# Mutations in a minibinder against a YgjP-like metallopeptidase domain

The target is a bacterial YgjP-like metallopeptidase domain-containing protein, and the sequence used here may represent a single domain of it.

Target sequence: MQNAKYLRHRADSWAKRLKVSPRSIRVQQMTRKWGSCSTLGTVTLAADLLRCKDSFQDFVIVHELLHLRVPNHGRLFKALLTAHIPHWRTLDLTRKA

The binding site lies largely along a helix in the C-terminal part of the target, together with nearby loops. It has a nonpolar center bordered by positively charged side chains. The design directed at it is a 64-residue minibinder that presents two helices to this surface.

Starting binder sequence: RSGLTPGEQEYARGAQVAALLSRLMDQYDAVAPSLSPGERRRKMREIDRRLEEFLAELEAAEAQ

Structure prediction before any mutation:
């Protein structure tokens, strides 16, 4: 039922909430990760996210969009991530599994 | 604040940092079109420094 357009719309909504401006948002098949953010501002989301719960989709989207502002995973990145995805640590364990 | 779990403290801390970032980005957006790329990078680094300092202040206050 859901497709790449659904995931892009969800990511666009989050970008507005986070006040970031990705150059582009792509949905592609990815085999080794759930998403990426290039130095040029392209955010790529794995098509397999469409089979995941909305909470996991939102976690991956916010995680990648925040790299447009904070390139590393230090205390500031984690503070901002916690503000928007409070239980991200549990979701991060799932992402790494 | 008395009675907050560690998770509730972490969320409240993050929300305050996010609010400061939102205000700083609104100020930045108002001037950014008139700035050179170098000036934009400098202002963004200053925003990052202010956020890191604010986060440290919140953490120190919670330890009291």
């Amino acid at each position: 039922m859901q497709n790449a357009k659904y995931l892009r719309h969800r990511a666009d909504s989050w970008a507005k909430r986070l006040k970031v401006s990705p150059r582009s948002i792509r949905v592609q098949q990815m085999t080794r990760k759930w998403g990426s953010c290039s130095t040029l501002g392209t955010v790529t989301l794995a098509a397999d996210l469409l089979r995941c719960k909305d909470s996991f989709q939102d976690f991956v989207i916010v995680h990648e969009l925040l790299h447009l502002r904070v390139p590393n995973h230090g205390r500031l990145f984690k503070a901002l991530l916690t503000a928007h995805i409070p239980h991200w640590r549990t979701l991060d364990l799932t992402r790494k599994a | 604040r008395s009675g907050l779990t560690p998770g509730e403290q972490e969320y409240a801390r993050g929300a305050q940092v996010a609010a400061l970032l939102s205000r700083l980005m609104d100020q930045y957006d108002a001037v950014a079109p008139s700035l050179s790329p170098g000036e934009r990078r400098r202002k963004m680094r200053e925003i990052d420094r202010r956020l890191e300092e604010f986060l440290a202040e919140l953490e120190a206050a919670e330890a009291q």

All structures here are computed, and every statement about binding is a prediction drawn from the modeled interface rather than a measurement.

In the starting complex, the binder's first helix sets V17 and L21 against target L80, L21 and M25 against target R69, and Y11 against target A83 and P86. Binder E10 rests on target T82 and forms a salt bridge with R89, while binder D26 pairs with target K19. On the second helix, L51, E52 and L55 gather around target L76. L55 also reaches target R75 and A79, and binder E59 forms a salt bridge with R75.

Each step makes one mutation in the binder and compares the variant with the current lead, the best design up to that point.

## Step 1: D48L

D48, on the second helix, has no persistent contact with the target and is replaced by leucine. Predicted binding strength for the D48L variant is higher than for the starting design.

L48 lightly brushes target R69, V70 and L76, while binder L21 loses its contact with R69. The likely benefit is that a nonpolar side chain suits the neighborhood of V70 and L76 better than a carboxylate, which is costly to shield from water. The variant becomes the current lead.

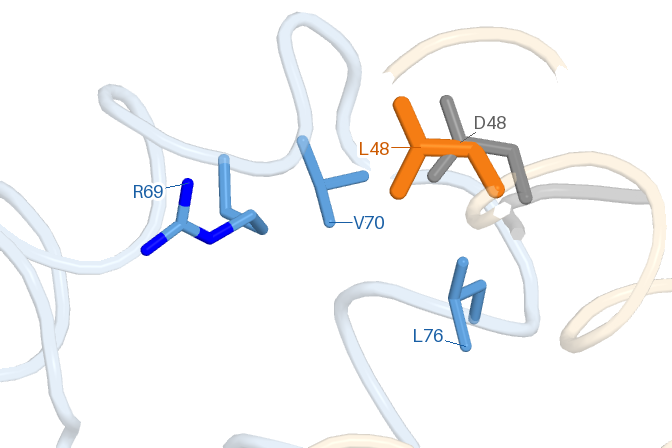
D48L beside target R69, V70 and L76, with the old side chain in gray, the new one in orange and target residues in blue. Here and below, any dashes link polar atoms that lie close in one sampled model; the text counts only contacts that most of the models share.

## Step 2: D29N

D29, on the first helix, also lacks a stable target contact and is changed to its neutral amide counterpart. D29N greatly improves predicted binding.

N29 makes no lasting contact either, although binder M25 now lies against target K19. The contacts do little to explain so large an effect; removing a charge near binder D26 may help this end of the helix settle. D29N is carried forward with D48L.

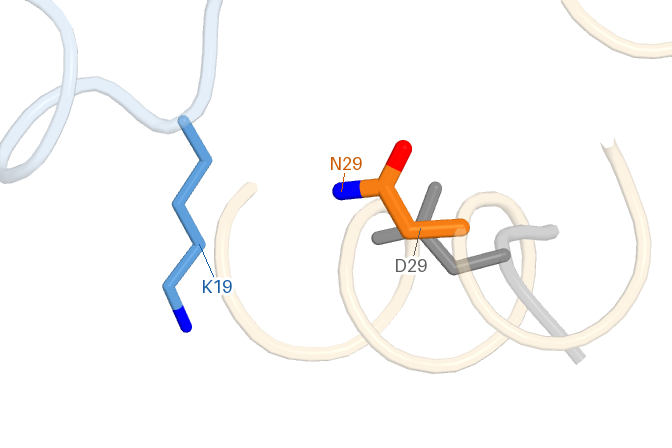
D29N shown with target K19.

## Step 3: M25I

M25, on the first helix, lies against target K19 and R69 and is replaced by isoleucine. Per the model, M25I probably impairs recognition of the target severely.

The variant cannot be placed reliably on the target, so its contacts are unknown. Isoleucine is shorter than methionine and branches next to the backbone, and it may lack the reach and flexibility needed here. The current lead keeps M25.

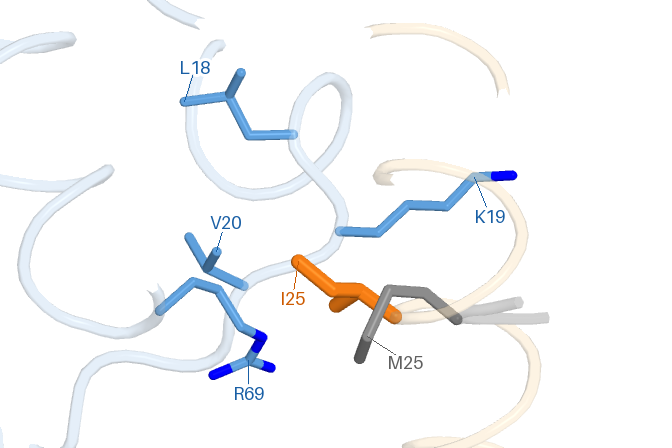
M25I laid onto the earlier design's pose, with target L18, K19, V20 and R69.

## Step 4: L51F

L51, on the second helix, rests on target L76 and is changed to phenylalanine. One would expect the L51F variant to bind the target far more weakly than the current lead.

No dependable model of the complex emerges. A plausible reason is that the rigid aromatic ring does not fit the space that leucine occupies beside L76. L51 is retained.

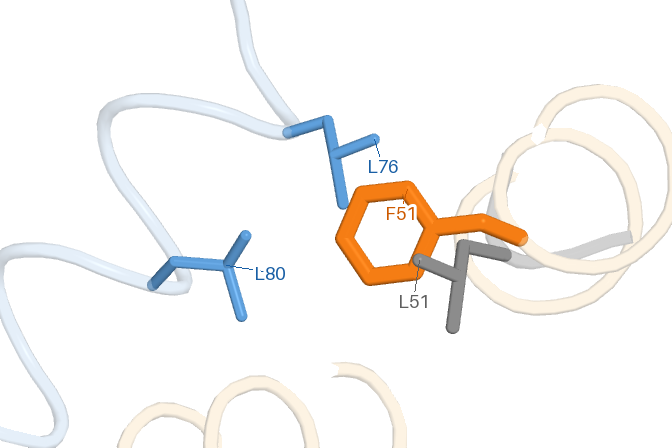
L51F laid onto the earlier design's pose, with target L76 and L80.

## Step 5: E59Y

E59, near the end of the second helix, forms a salt bridge with target R75 and is replaced by tyrosine. In the prediction, E59Y renders the binder neither appreciably more nor less potent at binding the target.

Y59 lies against R75 without the charge pairing. Either this contact compensates, or the salt bridge contributes little in the first place. The current lead is unchanged.

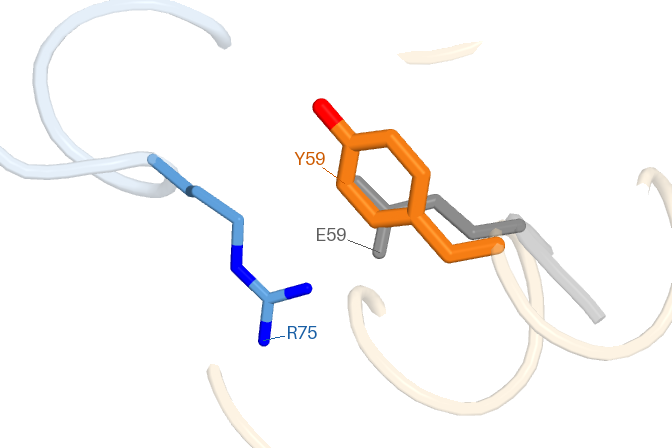
E59Y shown with target R75.

## Step 6: V17W

V17, on the first helix, contacts target L80 and is replaced by tryptophan. For the binder in complex with the target, V17W is computed to be a strongly affinity-reducing change.

The modeling yields no trustworthy bound arrangement. Valine sits close to the target helix at the center of the site, where a bulky indole would probably hold the two surfaces apart. V17 stays.

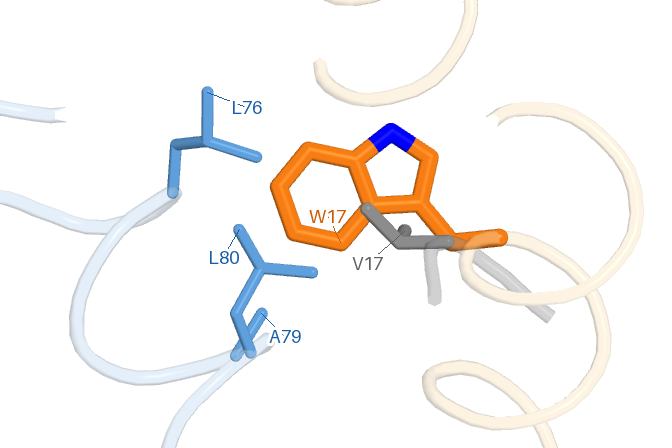
V17W laid onto the earlier design's pose, with target L76, A79 and L80.

## Step 7: L21W

L21, one turn along the first helix, also contacts target L80 and is changed to tryptophan. Modeled binding strength for the L21W variant appears higher than for the current lead.

W21 keeps the L80 contact, extends to target R69 and V70, and forms a hydrogen bond to the backbone of target L18. Elsewhere, binder N29 gains a hydrogen bond to the backbone of target K19, and binder M25 loses contact with R69. This position seems to offer both room for the large ring and a partner for its NH group. L21W joins D48L and D29N in the current lead.

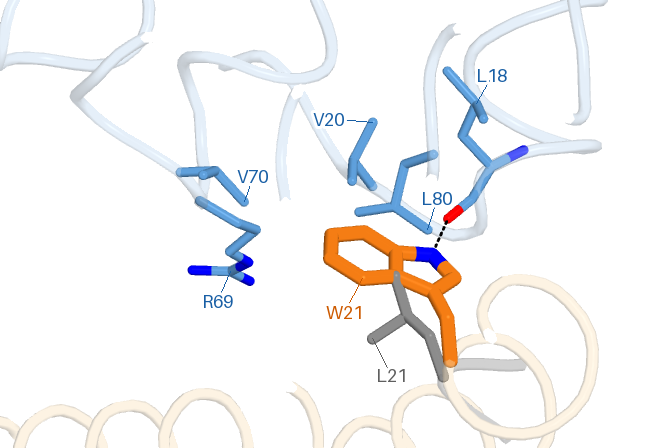
L21W among target L18, V20, R69, V70 and L80.

## Step 8: A56W

A56, on the second helix, only grazes target R75 and is replaced by tryptophan. A56W has essentially no effect on predicted binding.

W56 makes similarly marginal contact with R75. The added bulk probably lies outside the interface, where it neither fills a gap nor clashes. The mutation is not carried forward.

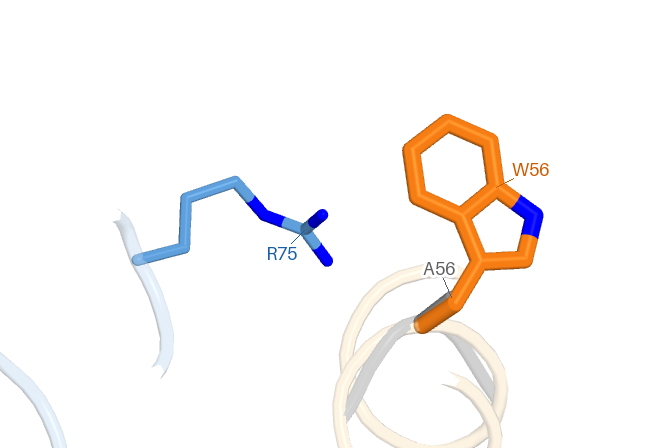
A56W shown with target R75.

## Step 9: I47V

I47, on the second helix, has no consistent target contact and is shortened to valine. Per the model, I47V probably leaves recognition of the target intact.

V47 likewise stays clear of the target, although binder V17 gains a contact with target A79. The loss of one carbon away from the binding surface appears easy to accommodate. The current lead keeps I47.

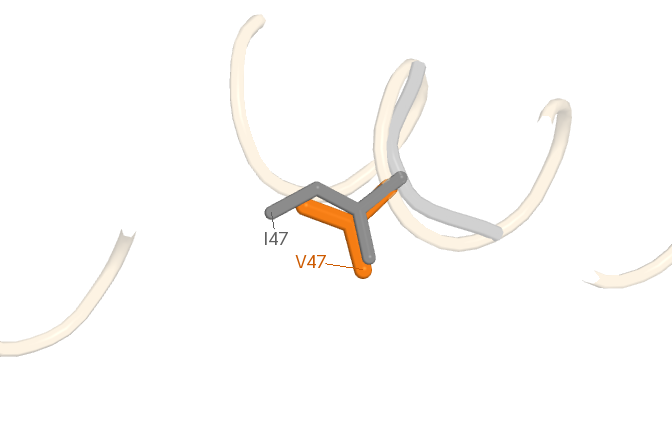
I47V, with no target residue close enough to be drawn.

## Step 10: E59V

Binder E59, which in the current lead both lies against target R75 and pairs with its charge, is changed to valine. One would expect the E59V variant to bind the target about as tightly as the current lead.

V59 scarcely reaches R75, and the salt bridge is gone. Together with E59Y, this suggests that the pairing adds little, as is common for salt bridges exposed to water. E59 is retained.

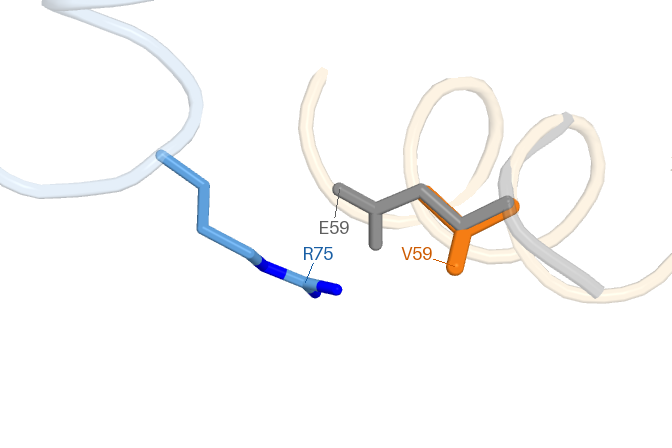
E59V shown with target R75.

## Step 11: L48F

Binder L48, introduced in step 1, sits in light contact with target R69, V70 and L76 and is replaced by phenylalanine. L48F is predicted to render the binder less potent at binding the target.

F48 presses more closely on the same residues, but binder L55 loses its contact with target A79. The ring may shift the second helix, gaining local contact at the expense of the fit farther along. Of the residues tried here, leucine seems to combine nonpolar character and size best, and it stays.

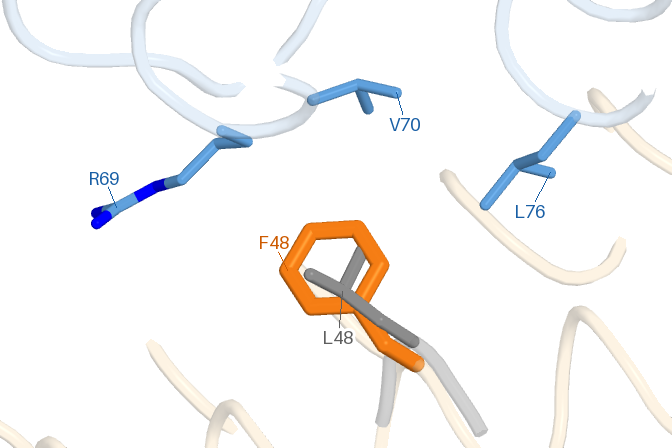
L48F beside target R69, V70 and L76.

## Step 12: S22E

S22, on the first helix, forms a hydrogen bond with target K19 and is changed to glutamate. In the modeled complex, S22E is a roughly affinity-neutral change.

E22 lies along K19 and forms a salt bridge with it. Because binder D26 already pairs with this lysine, another carboxylate may offer little over the serine hydroxyl. The current lead keeps S22.

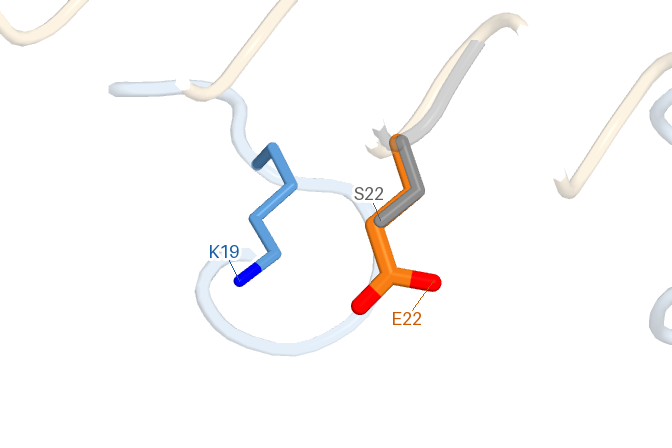
S22E shown with target K19.

## Step 13: L51I

Binder L51, still resting on target L76, is replaced by its isomer isoleucine. Computed binding strength for the L51I variant seems about level with the current lead.

I51 preserves the L76 contact, and binder V17 picks up target A79. Set beside L51F, this suggests that the position tolerates different branching more readily than a larger, aromatic side chain. The mutation is not adopted.

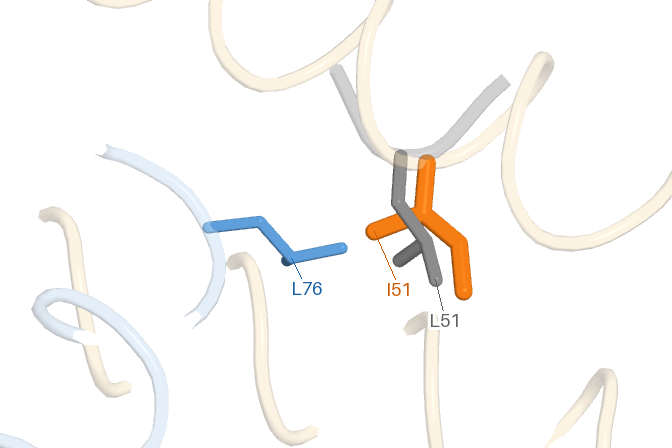
L51I shown with target L76.

## Step 14: A18F

A18, on the first helix, is in faint contact with target L80, A83 and H84 and is changed to phenylalanine. A18F has no clear effect on modeled binding.

F18 settles against target L18, L80 and H84, while binder N29 loses its hydrogen bond to the backbone of target K19. The gain and the loss may offset each other. A18 remains in the current lead.

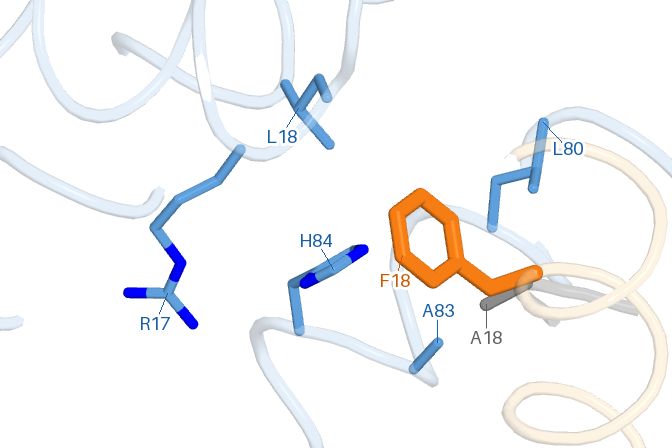
A18F among target R17, L18, L80, A83 and H84.

## Step 15: Y11L

Y11, early in the first helix, covers target A83 and P86 and is replaced by leucine. According to the model, Y11L probably leaves recognition of the target much as it is.

L11 keeps the contact with P86 but not with A83, and binder V17 gains one with target A79. An aliphatic side chain appears sufficient at this edge of the site. The current lead retains Y11.

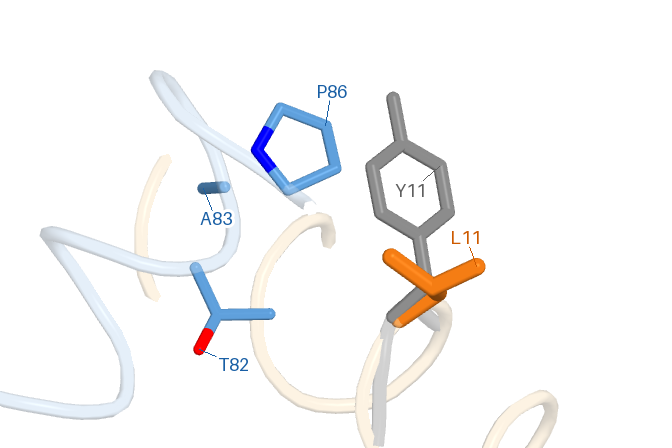
Y11L beside target T82, A83 and P86.

## Step 16: D26E

D26, on the first helix, sits against target K19 in a salt bridge and is lengthened to glutamate. The D26E variant would be expected to bind the target about as tightly as the current lead.

E26 maintains both the close contact and the salt bridge, while binder S22 loses its hydrogen bond to K19. The flexible lysine can probably adapt to either acid. The mutation is not carried forward.

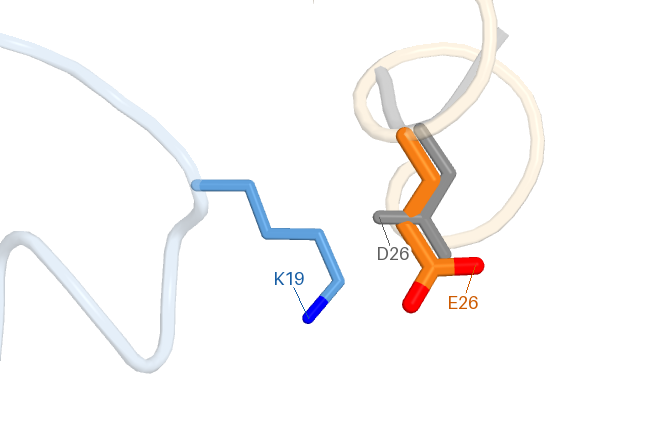
D26E shown with target K19.

## The design carrying L21W, D29N and D48L

The best design overall is the lead established in step 7, which is predicted to bind far better than the starting design and has a confidently modeled interface.

Final binder sequence: RSGLTPGEQEYARGAQVAALWSRLMDQYNAVAPSLSPGERRRKMREILRRLEEFLAELEAAEAQ

Its first helix runs from target T82 and R89, across L80, to the region around K19, which binder S22, M25, D26 and N29 all engage. Its second helix sets M44 against target R69, L51 and E52 against L76, L55 against R75 and A79, and E59 against R75.

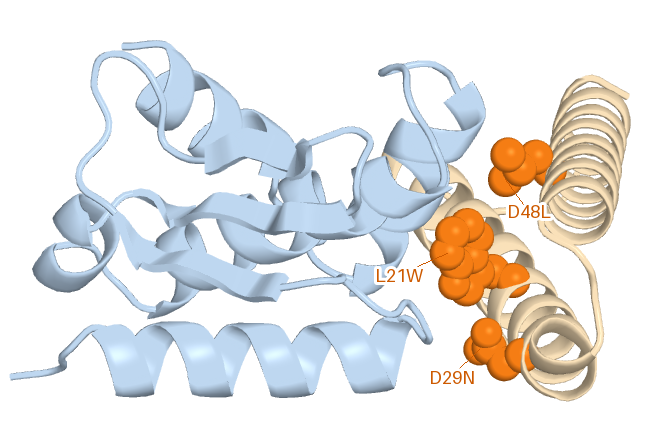
The whole final complex, with the target in pale blue, the binder in pale orange and the side chains changed by L21W, D29N and D48L as orange spheres.

## What the target wants from a binder

The predictions favor nonpolar side chains of well-matched size over target V70, L76 and L80. At binder position 21 they favor tryptophan, which spans the local surface and forms a hydrogen bond to the target backbone. Nearby they favor smaller residues: valine at 17, leucine at 48, and leucine or isoleucine at 51. Around target K19, they favor flexible methionine at binder position 25 and neutral asparagine at 29, with either acid at 26 and serine or glutamate at 22.

Binder positions 11, 18, 47, 56 and 59 accept the substitutions tried with little predicted change, so extra contact or a salt bridge is not by itself an advantage. The choices to avoid, on these predictions, are tryptophan at 17, phenylalanine at 48 or 51, isoleucine at 25, and aspartate at 29 or 48, despite the positive charges that border the site.